Client: The target is ThiS, a bacterial thiamine biosynthesis protein.

Its sequence: METVSVNGNIIEWTEGMTVRDVLNVMKYTFKLLIVDVNGEHVKRDQYDTYKVPKNSEVNVIHLMSGG

The starting antibody Fv: VH: QVQLPESGPRLVKPSETLSLTCSVSGEYSSSSVTAFTWIRQHPGKGLEWIGNIDEYGDTDYSPSLKTRLTISIDTSKNQFYLRLNSATAADTAVYYCARRDWKYNRVTGNIETTEVWGQGTTVTVSS VL: DIVMTQSPLSLPVTPGEPASISCRSSQSLLNSNGNSNLDWYLQKPGQSPQLLIYLASNRASGVPDRFSGSGSGTYFTLKISRVEAEDVGVYYCMQDLESPPTFGQGTKVEIK

Predicted starting complex, target first:
Amino acid sequence: METVSVNGNIIEWTEGMTVRDVLNVMKYTFKLLIVDVNGEHVKRDQYDTYKVPKNSEVNVIHLMSGG
Amino acid sequence: QVQLPESGPRLVKPSETLSLTCSVSGEYSSSSVTAFTWIRQHPGKGLEWIGNIDEYGDTDYSPSLKTRLTISIDTSKNQFYLRLNSATAADTAVYYCARRDWKYNRVTGNIETTEVWGQGTTVTVSS
Amino acid sequence: DIVMTQSPLSLPVTPGEPASISCRSSQSLLNSNGNSNLDWYLQKPGQSPQLLIYLASNRASGVPDRFSGSGSGTYFTLKISRVEAEDVGVYYCMQDLESPPTFGQGTKVEIK
């Protein structure tokens, strides 16, 4: 099984998995987040297109809740 | 550095629309995320969050104000706006705007943040 | 809504002495990172509020190191190691874990 680490939680990696998919799997609902994939900042307008490599370390920093 | 002057009518009649503009001047160095917030302070009272808007135009509103509230942004003018319909005396307050920037520091792994507030605009809702 | 309760509401101080303000939330402020979404603000007389502490314990840029925040979950403390005359004003805690963000009632710090 290939995986991604998200805030230290191991989830299954799937081919073509995007940052948006990661947020959905983790059920992260904050509007304002910082997403870092292997040291690269991924902006919100990239969430739907940025493909997360297998075995990546993804850090999601929760800034503000909301809408 | 960054300055956030608010402007708008200081006296509003009941049932009319309260409208304020916050102008952002100056630049922050590259930030990862930016949000703009409206906060108010009733006379002699503490702080009340009104709502915010991010750089993409997405808003979040106080539930008690949501049905009357619109926050919007014009990035080409470096301005964001508060519109509160159907004003009542309960809306009398000092209104503040604020800009908050977060930056992820990849070297330290830390979040660095700055927040700048406007000077406040007193709005009185009275006949 | 999460209720934020500050104690004390009034804090007379002597310059040079330490000061401590507490803030309790009606529910845990821990986010999915394991940080607490708790900020501290100071509103000096006649001024707008300024951010002092974010995520419970991080000083905002330009904030002197005599200010420190601690706590996690539901109970938080702001400490001033040596109060200066310019530190007078009203201190607020604020949670930003759940919308709407909510503030404590404020703690008025003044020179006695």
């Amino acid at each position: 099984m290939e995986t991604v680490s998200v805030n230290g939680n191991i989830i299954e990696w799937t081919e073509g998995m995007t940052v948006r998919d990661v947020l959905n799997v983790m059920k992260y609902t904050f509007k304002l987040l910082i997403v870092d994939v292997n040291g690269e900042h991924v902006k919100r307008d990239q969430y739907d297109t940025y493909k997360v490599p297998k075995n990546s370390e993804v850090n999601v920093i929760h800034l503000m809740s909301g809408g | 550095q960054v300055q956030l002057p608010e402007s708008g009518p200081r006296l509003v009649k009941p049932s009319e629309t309260l409208s304020l503009t916050c102008s952002v001047s100056g630049e922050y160095s590259s930030s990862s995320v930016t949000a703009f917030t409206w906060i108010r302070q009733h006379p002699g009272k503490g702080l009340e969050w009104i709502g915010n808007i991010d750089e993409y135009g997405d808003t979040d509103y106080s539930p008690s104000l949501k049905t009357r509230l619109t926050i919007s942004i014009d990035t080409s003018k470096n301005q964001f706006y508060l519109r509160l319909n159907s004003a009542t005396a309960a809306d009398t307050a000092v209104y503040y705007c604020a800009r908050r920037d977060w930056k992820y520091n990849r070297v330290t792994g830390n979040i660095e943040t700055t927040e700048v507030w406007g000077q406040g605009t007193t709005v009185t809702v009275s006949s | 809504d999460i209720v934020m309760t500050q104690s004390p509401l009034s804090l007379p101080v002597t310059p040079g002495e330490p000061a401590s303000i507490s803030c309790r939330s009606s529910q845990s402020l821990l986010n999915s990172n394991g940080n607490s979404n708790l900020d501290w603000y100071l509103q000096k007389p006649g001024q707008s509020p300024q951010l002092l502490i974010y995520l419970a314990s991080n000083r905002a840029s330009g904030v002197p190191d005599r200010f420190s925040g601690s706590g996690s979950g539901t109970y938080f403390t702001l400490k001033i190691s040596r109060v200066e005359a310019e530190d007078v004003g009203v201190y607020y805690c604020m949670q930003d874990l759940e919308s709407p963000p909510t503030f404590g009632q404020g703690t008025k710090v003044e020179i006695k």

What is the site like?

Consultant: It spans hydrophobic target residues L32, I34, I61, L63 and M64, with charged D36, K43 and R44 alongside. Every structure and binding change here is computed, not measured. Numbering is sequential along each chain; binder residues are labelled heavy or light, and unlabelled residues are the target's.

Client: Trial 1 combines heavy S31V, S32R and D54E with light D96S. Heavy S31 grazes K43, heavy S32 touches I34 and H41, heavy D54 meets L32 and salt-bridges R44, and light D96 touches M64. What happens?

Consultant: The predicted effect is negative, so the start remains the reference, our best design so far. No reliable pose emerges, leaving the cause unclear.

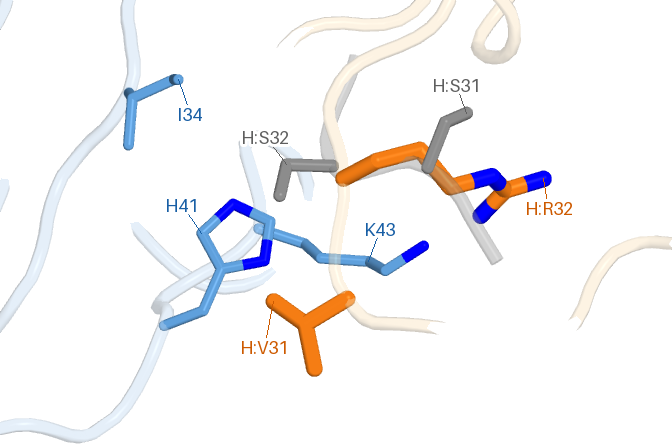
Heavy S32R and S31V near I34, H41 and K43, with old side chains gray, new ones orange and target residues blue. In every panel, a dashed line is a polar contact in that particular model; the text counts only contacts that most of the models share.

Client: Trial 2 is light D96T alone, replacing the aspartate against M64.

Consultant: It is predicted to boost binding and becomes the reference. Threonine keeps the M64 contact and adds a backbone-to-backbone hydrogen bond with S65. A neutral side chain probably suits the nonpolar methionine better than a carboxylate does.

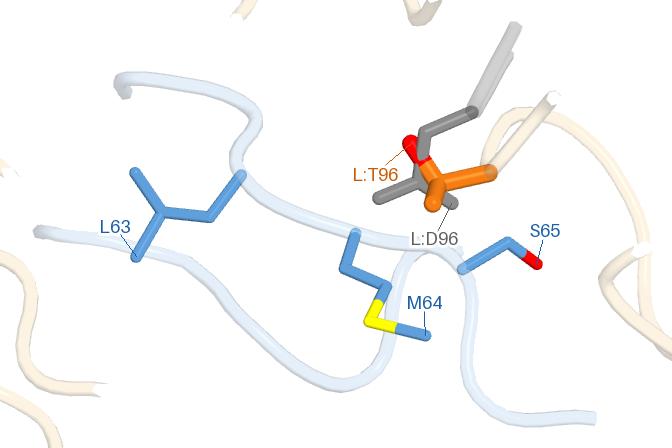
Light D96T beside L63, M64 and S65.

Client: Trial 3 makes heavy S30P and light S32V, N37L and S99T. Light S32 touches Y28 and H62; light N37 touches F30 and hydrogen-bonds to L63's backbone. The other two only skim the target.

Consultant: The predicted effect is positive, and all four swaps carry forward. Light V32 rests against Y28 and F30, and light T99 hydrogen-bonds to S65, while heavy P30 and light L37 make little contact. Valine plausibly suits those aromatic rings, but no swap can be credited alone.

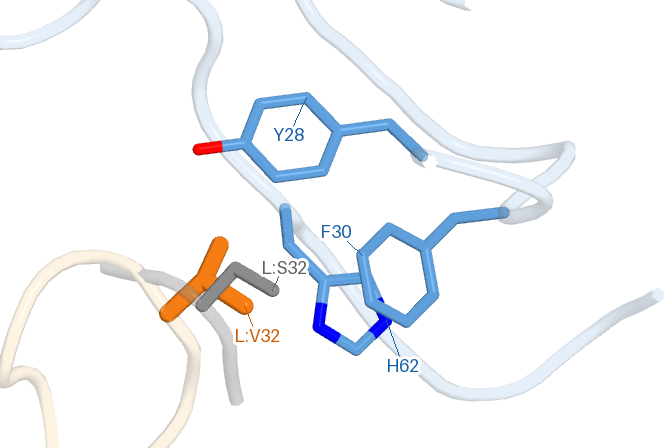
Light S32V with Y28, F30 and H62.

Client: Trial 4 brings heavy Y104L and R106H with light L37N and E98Q. Heavy Y104 covers I34, D36 and I61; heavy R106 salt-bridges D36 and hydrogen-bonds to G39's backbone. Both light positions are marginal contacts.

Consultant: Together they are predicted to diminish binding, and the reference stays. Heavy L104 misses I34, and heavy H106 merely rests on G39. Reduced coverage of this strand may be responsible, though the swaps aren't separated.

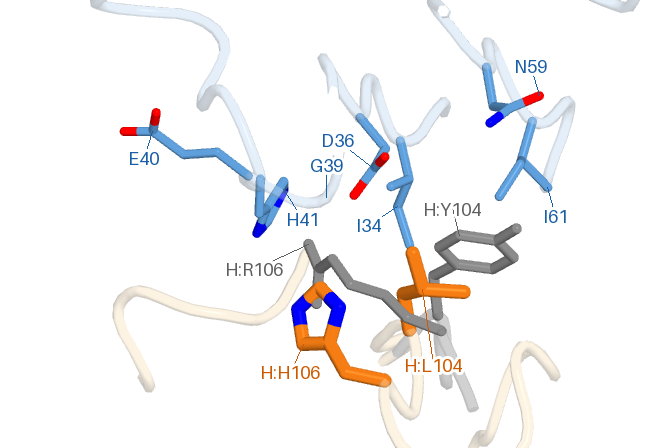
Heavy Y104L and R106H near I34, D36, G39 and I61.

Client: What about trial 5, heavy Y56S and light N33I? The tyrosine lies against R44 and D45; the asparagine touches I61 and hydrogen-bonds to the backbone of V60 and H62.

Consultant: The predicted effect is strongly negative, so neither is kept. Heavy S56 has no lasting contact, and light I33 retains only I61. Isoleucine's side chain cannot hydrogen-bond and serine lacks tyrosine's reach, so either could contribute.

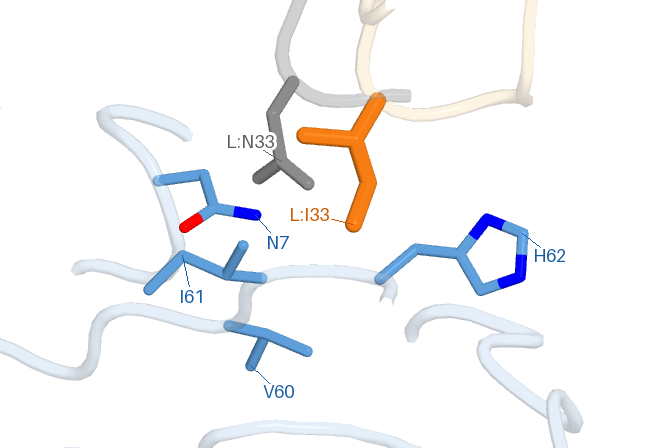
Light N33I beside V60, I61 and H62.

Client: Trial 6 pairs heavy S29Y and Y104M. The serine brushes K43, and the tyrosine spans I34, D36 and I61.

Consultant: This pair is predicted to diminish binding sharply and is dropped. Heavy Y29 finds no stable partner, and heavy M104 loses I34, as leucine does. That suggests the broad ring matters, though neither trial isolates it.

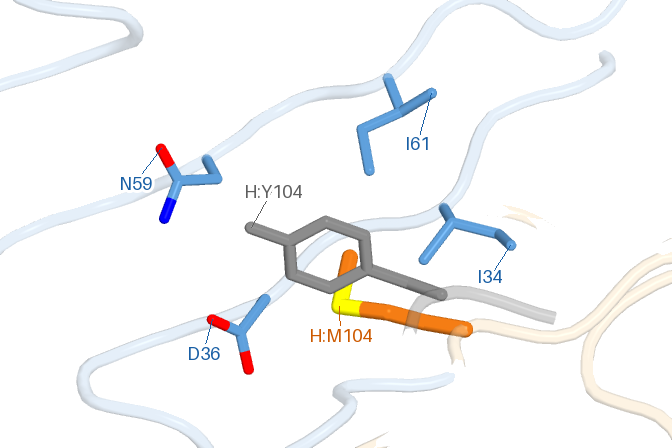
Heavy Y104M with I34, D36, N59 and I61.

Client: Trial 7 has heavy Y28P and W102Y with light N33D and E98Q. Heavy W102 sits on L63 and M64, light N33 bonds to V60 and H62, and the others make little or no contact.

Consultant: The predicted effect is large and negative; the reference holds. Heavy Y102 loses M64, and light D33 engages H62 but loses V60. Both losses are plausible causes.

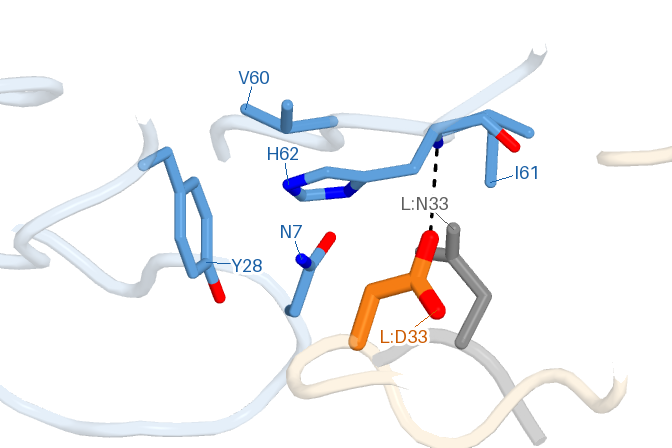
Light N33D near Y28, V60, I61 and H62 of the target.

Client: Trial 8 is heavy S31I with light V32I. The serine grazes H41, while the valine nestles against Y28 and F30.

Consultant: They are predicted to diminish binding greatly and are set aside. The pose shifts: light I32 meets K27 instead, heavy I31 has no consistent contact, and heavy S32 and E55 lose their bonds to K43. Extra bulk at either position may displace the binder.

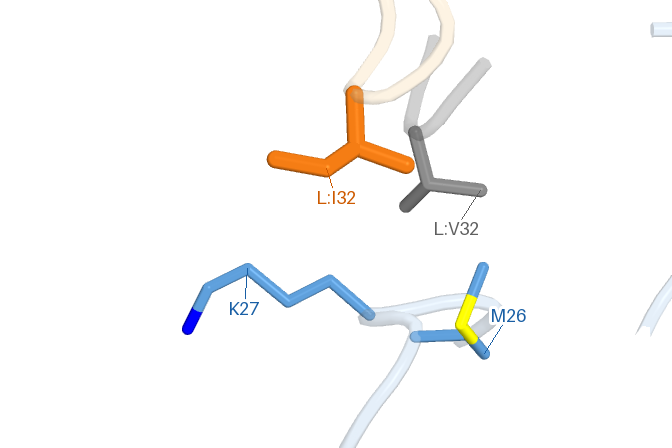
Light V32I near M26 and K27, with the old binder laid onto the new pose.

Client: Trial 9 takes light N33D alone, changing the amide that bonds to V60 and H62.

Consultant: Its predicted effect is strongly negative, leaving the reference unchanged. Aspartate bonds to H62 but not V60, and neighbouring light N31 loses its bond to H62's backbone. Asparagine both donates and accepts hydrogen bonds, whereas aspartate only accepts, which likely spoils the pairing.

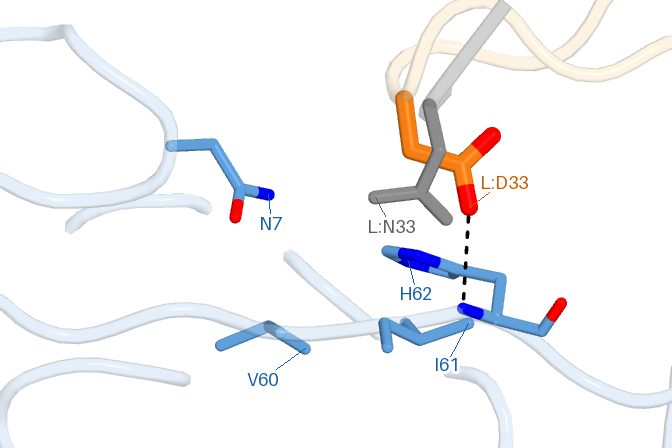
Light N33D beside N7, V60, I61 and H62.

Client: Trial 10 combines heavy S31T and R106H. The serine skims H41; the arginine salt-bridges D36 and bonds to G39's backbone.

Consultant: These swaps are predicted to boost binding, giving a new reference. Heavy T31 still skims H41, and heavy H106 touches G39 without either of arginine's bonds. Elsewhere, heavy S29's backbone bonds to K43 and heavy Y104 reaches N59. The salt bridge seems dispensable, but the swapped residues' own contacts don't explain the gain.

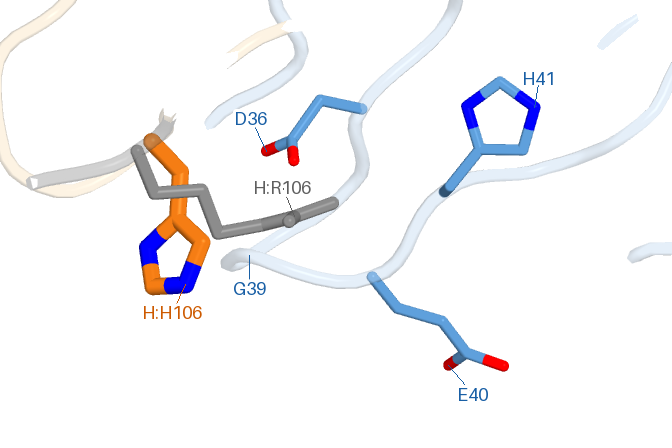
Heavy R106H with D36, G39, E40 and H41.

Client: Trial 11 makes heavy S32D, D54G, D58E and D60E. Heavy S32's backbone bonds to K43, heavy D54 and D58 salt-bridge R44, and heavy D60 brushes S65 and G66.

Consultant: The set is predicted to diminish binding steeply and isn't kept. Both R44 bridges vanish, heavy D32 turns to H41, and the glutamates make only glancing contact. Glutamate preserves the charge, so placement of the acids probably matters too.

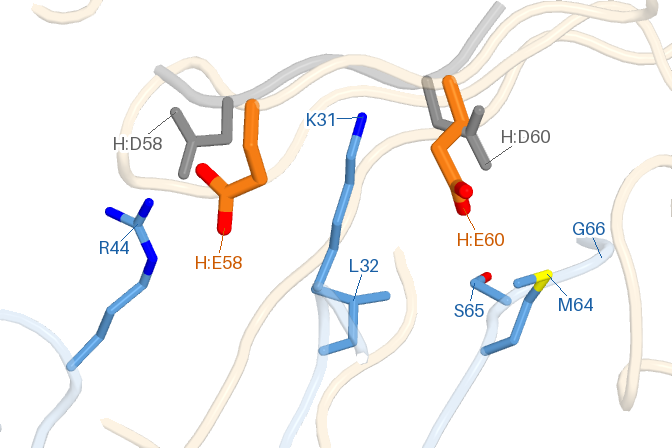
Heavy D58E and D60E near K31, L32, R44 and M64.

Client: And trial 12, heavy W102Y with light L97F? The tryptophan covers L63 and M64; the leucine hardly reaches H62 and S65.

Consultant: The predicted effect is negative, and the reference stands. Heavy Y102 touches L32, I34 and L63, while light F97 meets H62 and bonds to S65 through its backbone. These additions may not repay losing tryptophan's M64 contact and light T96's bond to S65.

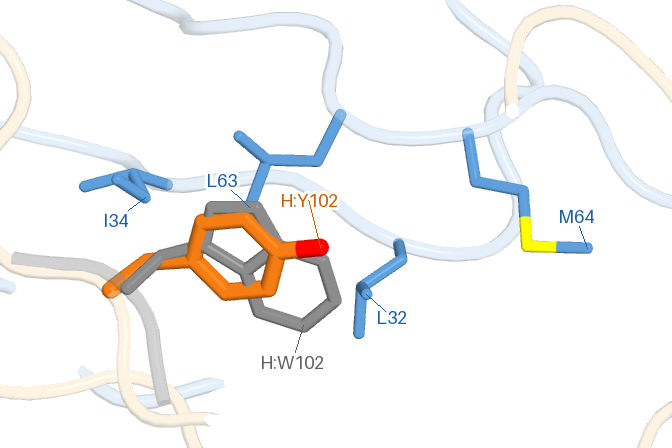
Heavy W102Y among L32, I34, L63 and M64.

Client: Trial 13 joins heavy S32A, N52E and D54S with light N33Q. In order, the old residues bond to K43, graze L32 and M64, salt-bridge R44, and bond to V60 and H62.

Consultant: A strongly negative effect is predicted, so none carries forward. Heavy E52 contacts L32, L63 and M64, and heavy S54 touches L63, but those earlier bonds all disappear. Light Q33 only brushes Y28. Its amide may reach too far, and an acid among hydrophobic residues could also be costly.

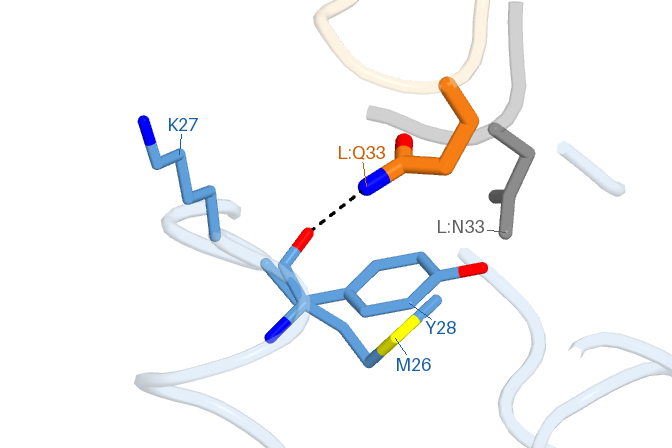
Light N33Q near target M26, K27 and Y28, with the old binder laid onto the new pose.

Client: Trial 14 pairs heavy I111L with light N33D. Both old residues touch I61, and the asparagine bonds to V60 and H62.

Consultant: The pair is predicted to diminish binding substantially and is dropped. Heavy L111 keeps I61 and adds L63, but light D33 again loses V60. Given trial 9, the aspartate could account for this by itself.

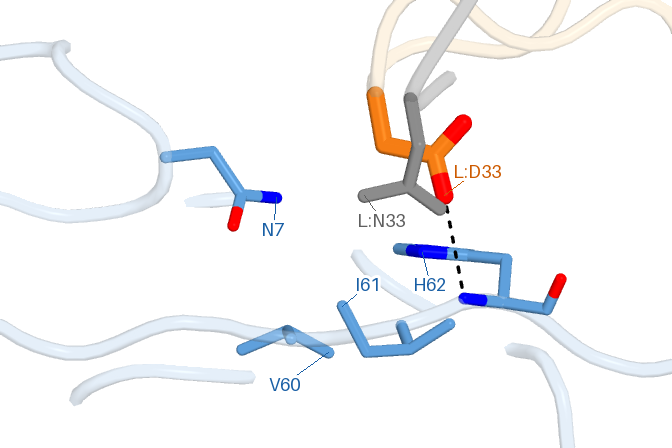
Light N33D with V60, I61 and H62.

Client: Trial 15 puts light N33D alone on the current reference, where the asparagine has those same contacts.

Consultant: Again the predicted effect is strongly negative, and asparagine stays. Aspartate holds H62's backbone but gives up V60 and I61, while light V32 loses F30. The missing donor seems to unsettle the surrounding loop.

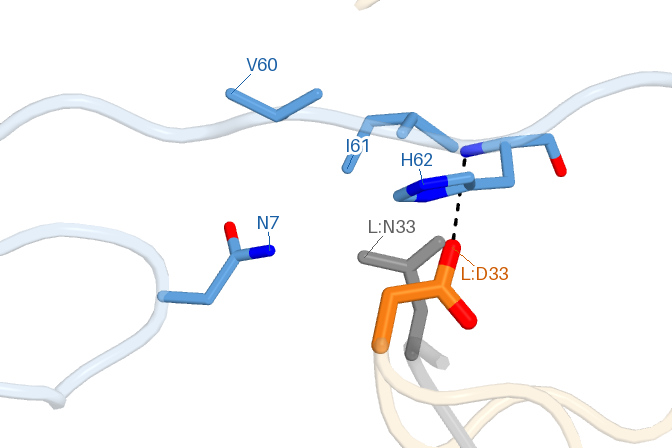
Light N33D near N7, V60, I61 and H62.

Client: Which design is best overall?

Consultant: Trial 10's, carrying heavy S30P, S31T and R106H and light S32V, N37L, D96T and S99T. It is predicted to bind far better than the start, with a confidently modelled interface.

Its sequence: VH: QVQLPESGPRLVKPSETLSLTCSVSGEYSPTSVTAFTWIRQHPGKGLEWIGNIDEYGDTDYSPSLKTRLTISIDTSKNQFYLRLNSATAADTAVYYCARRDWKYNHVTGNIETTEVWGQGTTVTVSS VL: DIVMTQSPLSLPVTPGEPASISCRSSQSLLNVNGNSLLDWYLQKPGQSPQLLIYLASNRASGVPDRFSGSGSGTYFTLKISRVEAEDVGVYYCMQTLETPPTFGQGTKVEIK

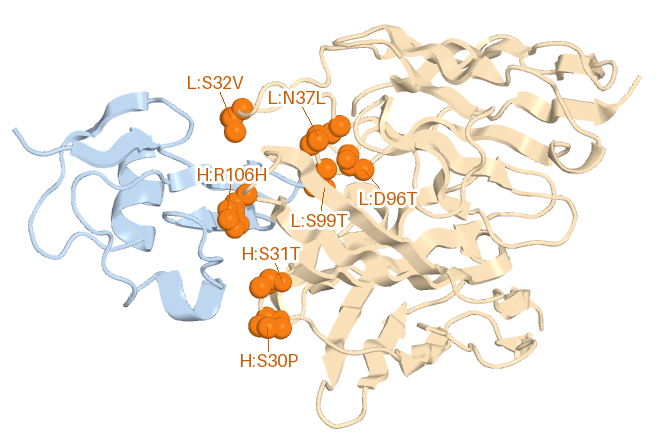
The final complex, target pale blue and binder pale orange, with side chains that differ from the start as orange spheres.

Client: What does this target want from a binder?

Consultant: The predictions most clearly favor asparagine at light 33, pairing with the backbone of V60 and H62, and threonine over aspartate at light 96, beside M64.

Less certainly, because those swaps come in groups, they favor valine at light 32 against Y28 and F30, tryptophan at heavy 102 over L63 and M64, and tyrosine at heavy 104 across I34 and I61. Around R44, they favor aspartates at heavy 54 and 58 with tyrosine at heavy 56. They argue against shrinking those aromatics, disturbing the R44 salt bridges, placing isoleucines at heavy 31 and light 32 together, and above all replacing light N33.